Mutations in a helical minibinder against a Lutibacter CarboxypepD_reg-like domain-containing protein

Target sequence: MKRYFLAFCLLFSALTYSQSFEMSSLVKNTSQNGTIKGIILDNEYNNEPLAFATITIKNSNSSTTSEIDGSFSFNLKPGTYDLIFSFTGYKNIELNNVVVTSNATSSCNQILSALPFEPAMAVSQIK

Starting binder sequence: PSLEELFKELEEVMELLAKIMEMIMEELEKGEGEDSEELEMEMRTLMRLMVLAMRIMMRIMASQ

Predicted complex (target, then binder):
């Protein structure tokens, strides 16, 4: 058990080390990107992590989705952005004026709540 | 919400259900009880998505 877990960690380190971080140094320096990171939580389930939430950026028309642990990240040019946090059946949350700085990470955590369950059987829609 | 919107929402949730099931199968292939926290998060996500899909289906049936 412990040996298997240690081997898994070593494999993960080797794989991640060989690829992404070396490429960053080759990217030119005129306007290096910054990062927005954070955790999306689900108010309906005791603020547990909310996977598959969509985070959309109004200014750049870019979007990403949260991971199983609720985490998300964007790699963006420096600037000020407005983020929309959405999930199917949940209320959208807009977070304005998120500042991205070159080679820096901005942290944004958000809690989403489900829309009230409306009885779709309300008389106004019965046919 | 229009019926078309409800079916689109259901389709999105069904795609997420397929994705989470694939992730669970991958986690089970690792077969380690020591990774139970990640499997637990995945199972919770599956349950949440199933409830969401049921809510959408109930809305669709009620609007028919």
């Amino acid at each position: 058990m412990k040996r298997y877990f240690l081997a898994f960690c070593l494999l993960f380190s080797a794989l991640t080390y060989s690829q992404s971080f070396e490429m960053s140094s080759l990217v030119k320096n005129t306007s290096q990107n910054g990062t927005i990171k954070g955790i999306i939580l689900d108010n309906e389930y005791n603020n547990e992590p909310l996977a598959f939430a969509t985070i959309t950026i109004k200014n750049s028309n870019s979007s990403t989705t949260s991971e199983i642990d609720g985490s998300f990240s964007f790699n963006l040019k420096p600037g000020t952005y407005d983020l929309i946090f959405s999930f199917t059946g949940y209320k959208n949350i807009e977070l304005n004026n998120v500042v991205v700085t070159s080679n820096a990470t901005s942290s944004c955590n958000q809690i989403l709540s489900a829309l009230p369950f409306e009885p779709a059987m309300a008389v106004s829609q019965i046919k | 919400p229009s019926l078309e919107e409800l079916f689109k929402e259901l389709e999105e949730v069904m795609e997420l259900l397929a994705k989470i099931m694939e992730m669970i199968m991958e986690e089970l292939e690792k077969g380690e009880g020591e990774d139970s926290e990640e499997l637990e998060m995945e199972m919770r996500t599956l349950m949440r998505l199933m409830v969401l899909a049921m809510r959408i289906m109930m809305r669709i049936m009620a609007s028919q």

The target was a CarboxypepD_reg-like domain-containing protein from Lutibacter. Its site consisted mostly of loops and included hydrophobic Phe52, Ile68 and Phe87, acidic Asp42 and Glu48, and a segment around Phe117. The 64-residue binder approached it with two helices. All structures and binding effects here were computed, and no binder was made or assayed. Below, residues belong to the binder unless marked as the target's.

The first candidate had tyrosine in place of Met41 and aspartate in place of Glu42, and computed binding fell sharply. Both original helix 2 residues had rested on target Ile68, with Met41 also reaching target Asp69. The variant could not be placed reliably, so a poor fit of the bulky ring was only a possible explanation.

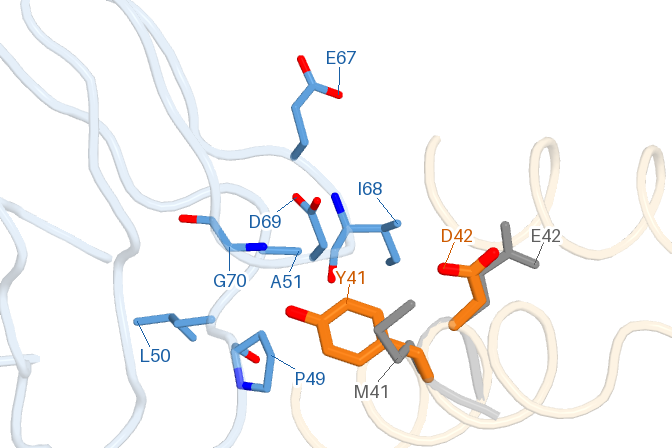
Tyr41 and Asp42 overlaid on the earlier pose near target Ile68 and Asp69, with old side chains gray, new ones orange and target residues blue. In every panel, a dashed line is a polar contact in that particular model; a bond that most other predictions lack is treated as absent in the text.

Isoleucine in place of Met23, phenylalanine in place of Glu34, leucine in place of Glu42 and alanine in place of Arg48 were predicted to be severely damaging. No dependable pose emerged. Alanine could not reproduce the salt bridges from Arg48 to target Asp42 and Glu48, although the contacts of Met23 with target Phe52 and Glu42 with target Ile68 may also have suffered.

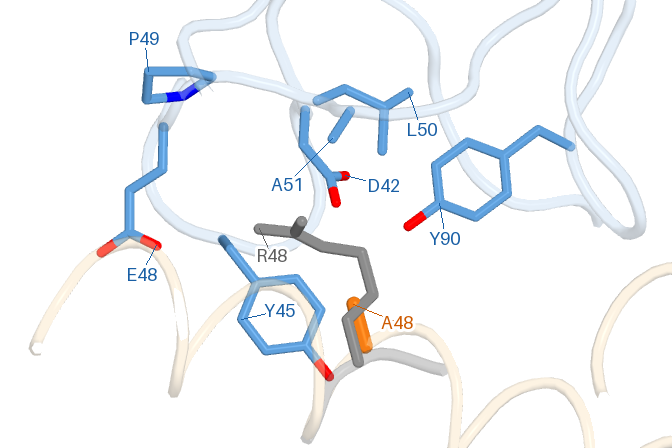
Alanine in place of Arg48, overlaid on the earlier pose near target Asp42 and Glu48.

A candidate with isoleucine in place of both Lys19 and Thr45, glutamine in place of Glu38 and methionine in place of Glu42 scored below the starting design. Contacts with target Phe52 and Ile68 persisted, Gln38 leaned more on the latter, and Ile45 added target Ala51. The extra packing left the decline unexplained.

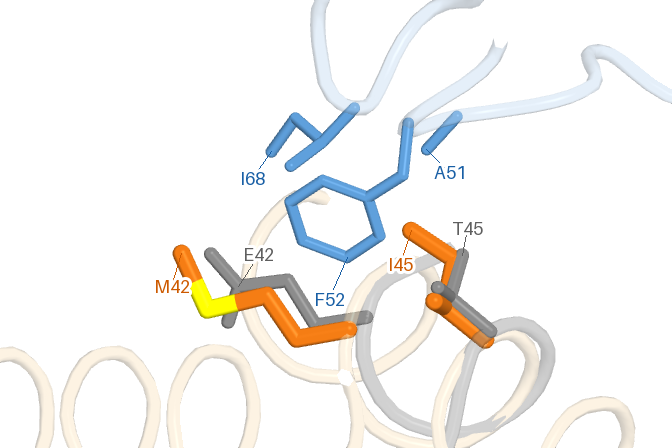
Ile45 and Met42 with target Ala51, Phe52 and Ile68.

Isoleucine in place of Leu49 and glutamate in place of Arg59 were predicted to be neutral and were not kept. Ile49 lay against target Phe52, as the similarly hydrophobic leucine had. Position 59, late in helix 2, went from grazing target Pro116 to resting on target Phe117.

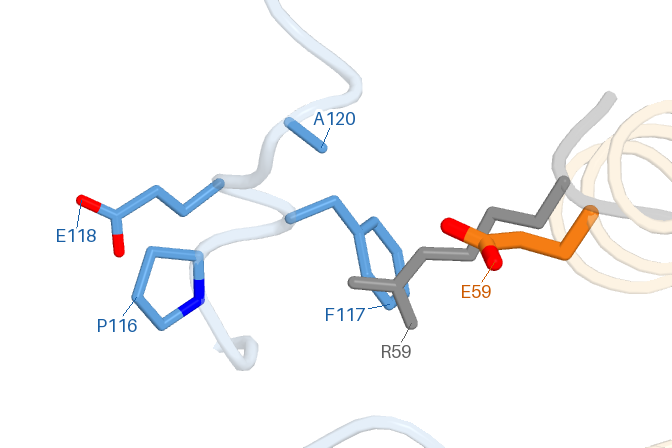
Glutamate in place of Arg59, near target Pro116 and Phe117.

With phenylalanine in place of Glu32 and lysine in place of Arg48, computed binding hardly changed, and the starting design remained the running best. Loop position 32 made no lasting contact either way. Although the pose shifted, Lys48 retained both salt bridges and hydrogen-bonded to the backbone of target Pro49, suggesting that another cation could serve there.

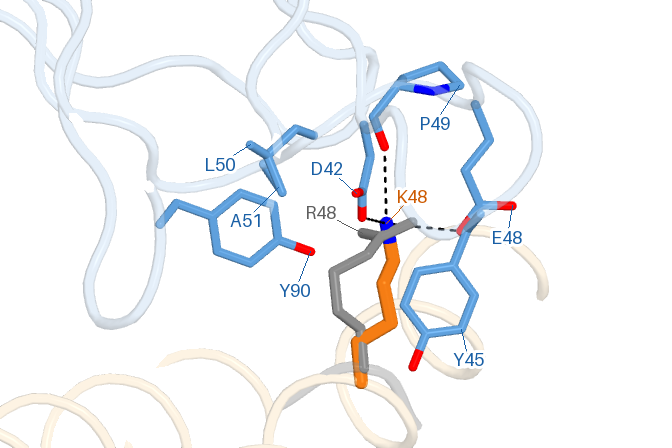
Lysine in place of Arg48, with target Asp42, Glu48 and Pro49.

Lysine in place of Glu34 and aspartate in place of Met41 were expected to reduce affinity. The pose was uncertain. Loop residue Glu34 had no stable target partner, so the likelier cause was exchanging methionine for a short acid beside target Ile68 and Asp69.

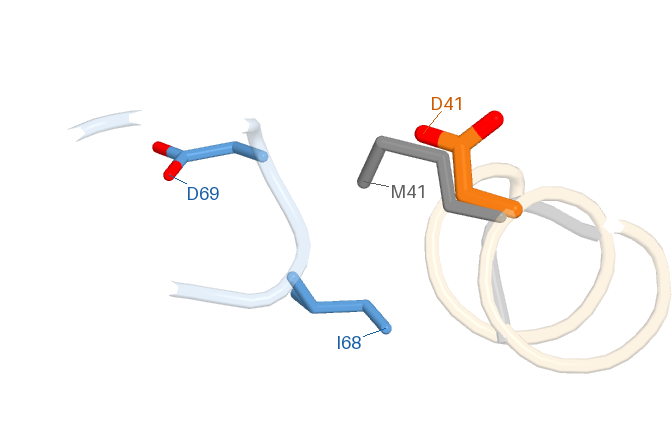
Aspartate in place of Met41, overlaid on the earlier pose beside target Ile68 and Asp69.

Arginine in place of Glu9 and glutamine in place of Arg59 were predicted to be highly advantageous, and this candidate became the running best. In helix 1, Glu9 had lain against target Thr88, whereas Arg9 only brushed target Thr88, Gly89 and Leu115. Gln59 settled on target Phe117 and hydrogen-bonded to the backbone of target Glu118. Its amide could donate a hydrogen bond, unlike the glutamate tried earlier, but neither mutation was examined alone.

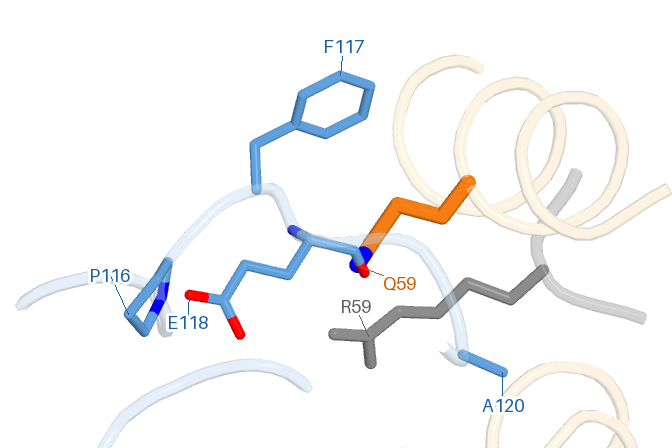
Glutamine in place of Arg59, with target Phe117 and Glu118.

Methionine in place of Pro1, tyrosine in place of Leu6, phenylalanine in place of Lys19 and valine in place of Arg48 scored far below the new running best. No reliable complex was obtained. Pro1 and Leu6 had been peripheral, and Lys19 had flanked target Phe52. Valine could not replace the polar links from Arg48 to target Asp42 and the target Pro49 backbone, a plausible part of the loss.

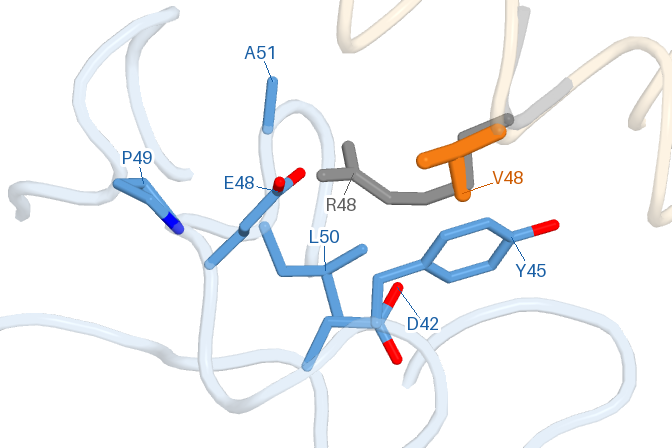
Valine in place of Arg48, overlaid on the earlier pose near target Asp42 and Pro49.

Glutamine in place of Lys8 and aspartate in place of Met41 sent computed binding steeply down. Position 8 stayed outside the interface. Asp41 still met target Ile68 but lost target Asp69, perhaps through charge repulsion, and Thr45 lost its hold on target Ile68.

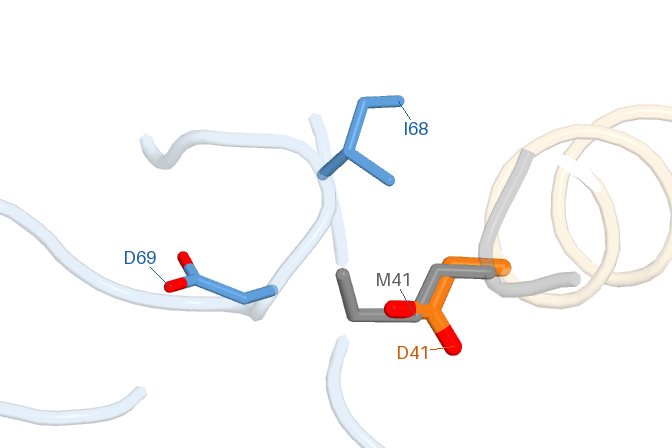
Aspartate in place of Met41, with target Ile68 and Asp69.

Lysine in place of Glu26, again with aspartate in place of Met41, was predicted to be strongly deleterious. Position 26 in helix 1 had no steady partner, and Asp41 retained only target Ile68. The repeated pattern implicated the aspartate.

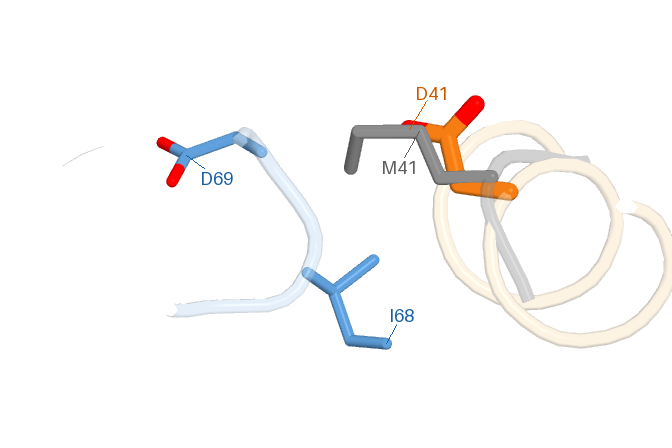
Target Ile68 and Asp69 beside aspartate in place of Met41.

Glutamine in place of Arg55 and histidine in place of Ala62 scored below the running best. The original residues, toward the end of helix 2, had lightly touched target Phe117 and Pro119, respectively. Neither replacement held a contact, and the pose shifted.

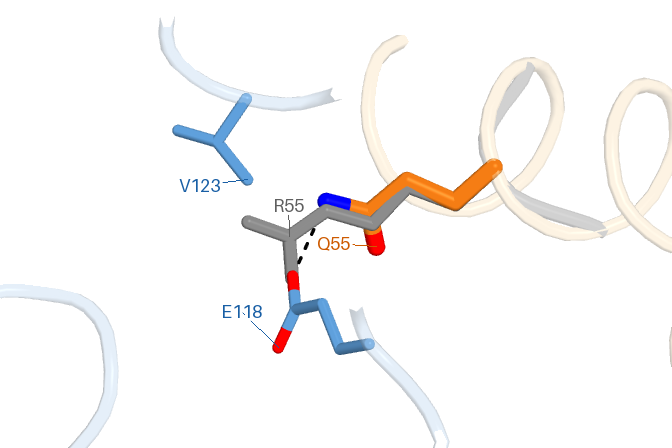
Glutamine in place of Arg55, with target Glu118 and Val123 and the old binder overlaid on the new pose.

Arginine in place of both Leu16 and Ala62 was expected to reduce affinity greatly. The variant had no trustworthy pose. Ala62 had been marginal, but Leu16 in helix 1 had nestled against target Phe52 and Phe87, a hydrophobic patch where burying a charge was probably costly.

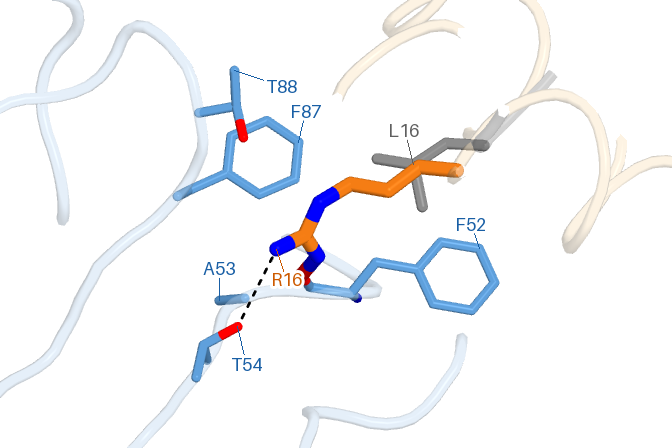
Arginine in place of Leu16, with target Phe52 and Phe87.

The next candidate carried glutamine in place of both Arg9 and Arg48, aspartate in place of Glu12 and lysine in place of Ala53. Computed binding went up, and all four were carried forward. Gln9 rested on target Gly89, Asp12 preserved the hydrogen bond to target Thr88, and position 53 remained without a partner. Gln48 exchanged the salt bridge with target Asp42 for a hydrogen bond while keeping target Tyr45 and the target Pro49 backbone. Nearby, Arg44 gained packing against target Tyr45, Glu48 and Pro49. A charge at position 48 thus seemed dispensable, though no single mutation could be credited.

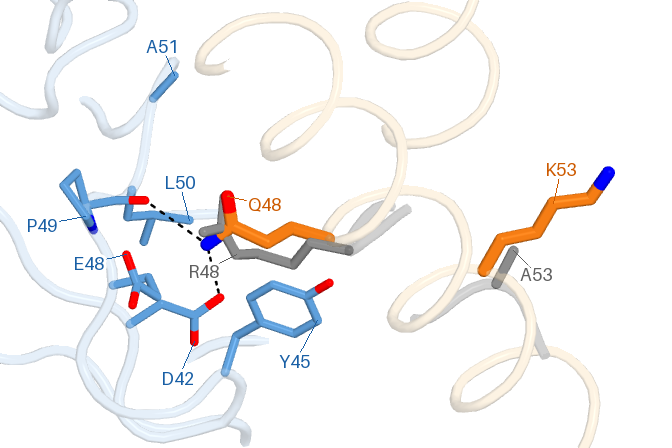
Gln48 and Lys53, with target Asp42, Tyr45 and Pro49.

Proline in place of Glu4 and aspartate in place of Met41 scored far below this running best. The binder adopted a different pose in which Asp41 no longer held target Ile68 or Asp69. Position 4 made no steady contact, although proline may have disturbed helix 1.

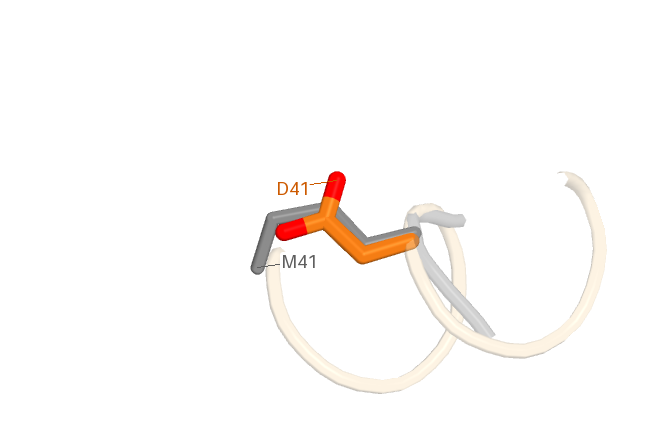
Aspartate in place of Met41, with the old binder overlaid on the new pose.

Glutamate in place of Gly33, paired with aspartate in place of Met41, was predicted to be very damaging. Loop position 33 stayed off the target, while the pose again changed and Asp41 disengaged, this time without any added proline.

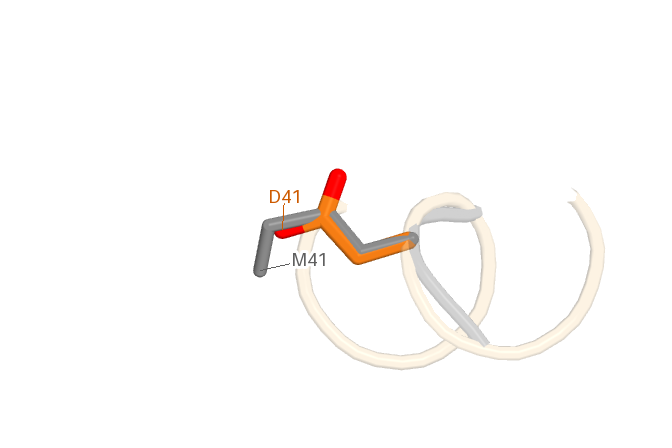
The old binder superimposed on the new pose, showing aspartate in place of Met41.

With glutamate in place of Arg55 and tryptophan in place of Met58, computed binding went down. In the running best, Arg55 lay against target Ala114 and hydrogen-bonded to the backbone of target Leu115, while Met58 skimmed target Phe117. Neither replacement engaged the target. Arg44 also lost target Tyr45, and Ala62 lost target Phe117.

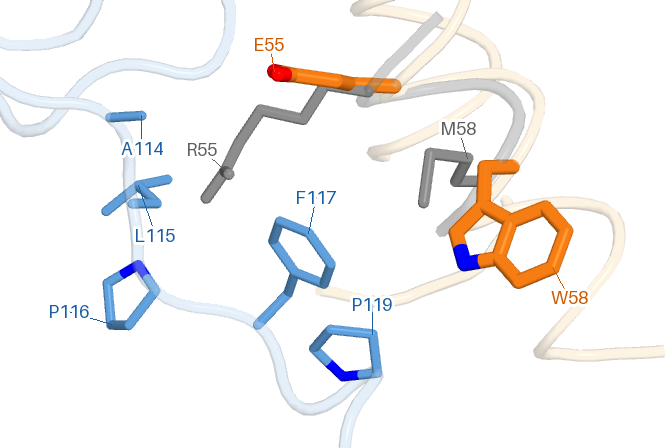
Glu55 and Trp58 with target Ala114, Leu115 and Phe117.

Methionine in place of Glu42 and glutamate in place of Arg55 were predicted to be deleterious. Met42 kept the contact with target Ile68, but Glu55 had no partner, plausibly because it lacked arginine's reach and hydrogen-bond donors. Arg44 gained a salt bridge with target Glu48 but lost its hydrogen bond to the target Ile68 backbone.

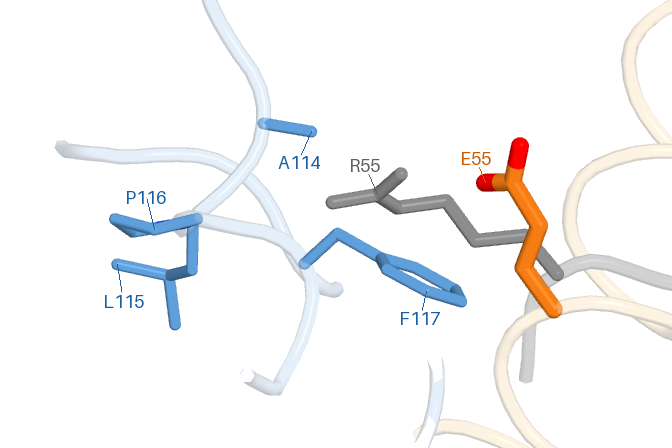
Glutamate in place of Arg55, with target Ala114 and Leu115.

The best design overall carried Gln9, Asp12, Gln48, Lys53 and Gln59. Its interface was confidently modelled, and its predicted binding was far above that of the start. Its sequence was: PSLEELFKQLEDVMELLAKIMEMIMEELEKGEGEDSEELEMEMRTLMQLMVLKMRIMMQIMASQ

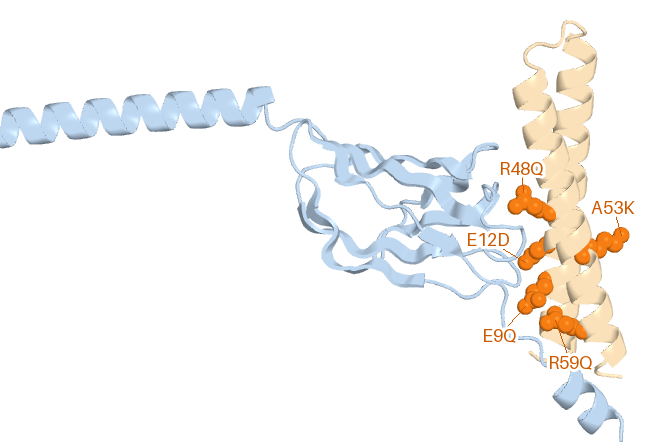
The final complex, with the target pale blue, the binder pale orange and side chains differing from the start as orange spheres.

The predictions favored a largely hydrophobic center, with Leu16, Ile20, Met23, Thr45 and Leu49 around target Phe52, Leu52 against target Phe87 and Tyr90, and Met41 on target Ile68. Around it they favored hydrogen-bonding side chains: an acid at position 12 for target Thr88, a donor such as glutamine, arginine or lysine at 48 for target Asp42, and Arg44, Arg55 and Gln59 for the backbone of the target's loops. The clearest choice to avoid was aspartate at 41, which lowered computed binding in every pairing. Small nonpolar residues at 48, arginine at 16 and glutamate or glutamine at 55 were also disfavored, though each was seen only alongside other mutations.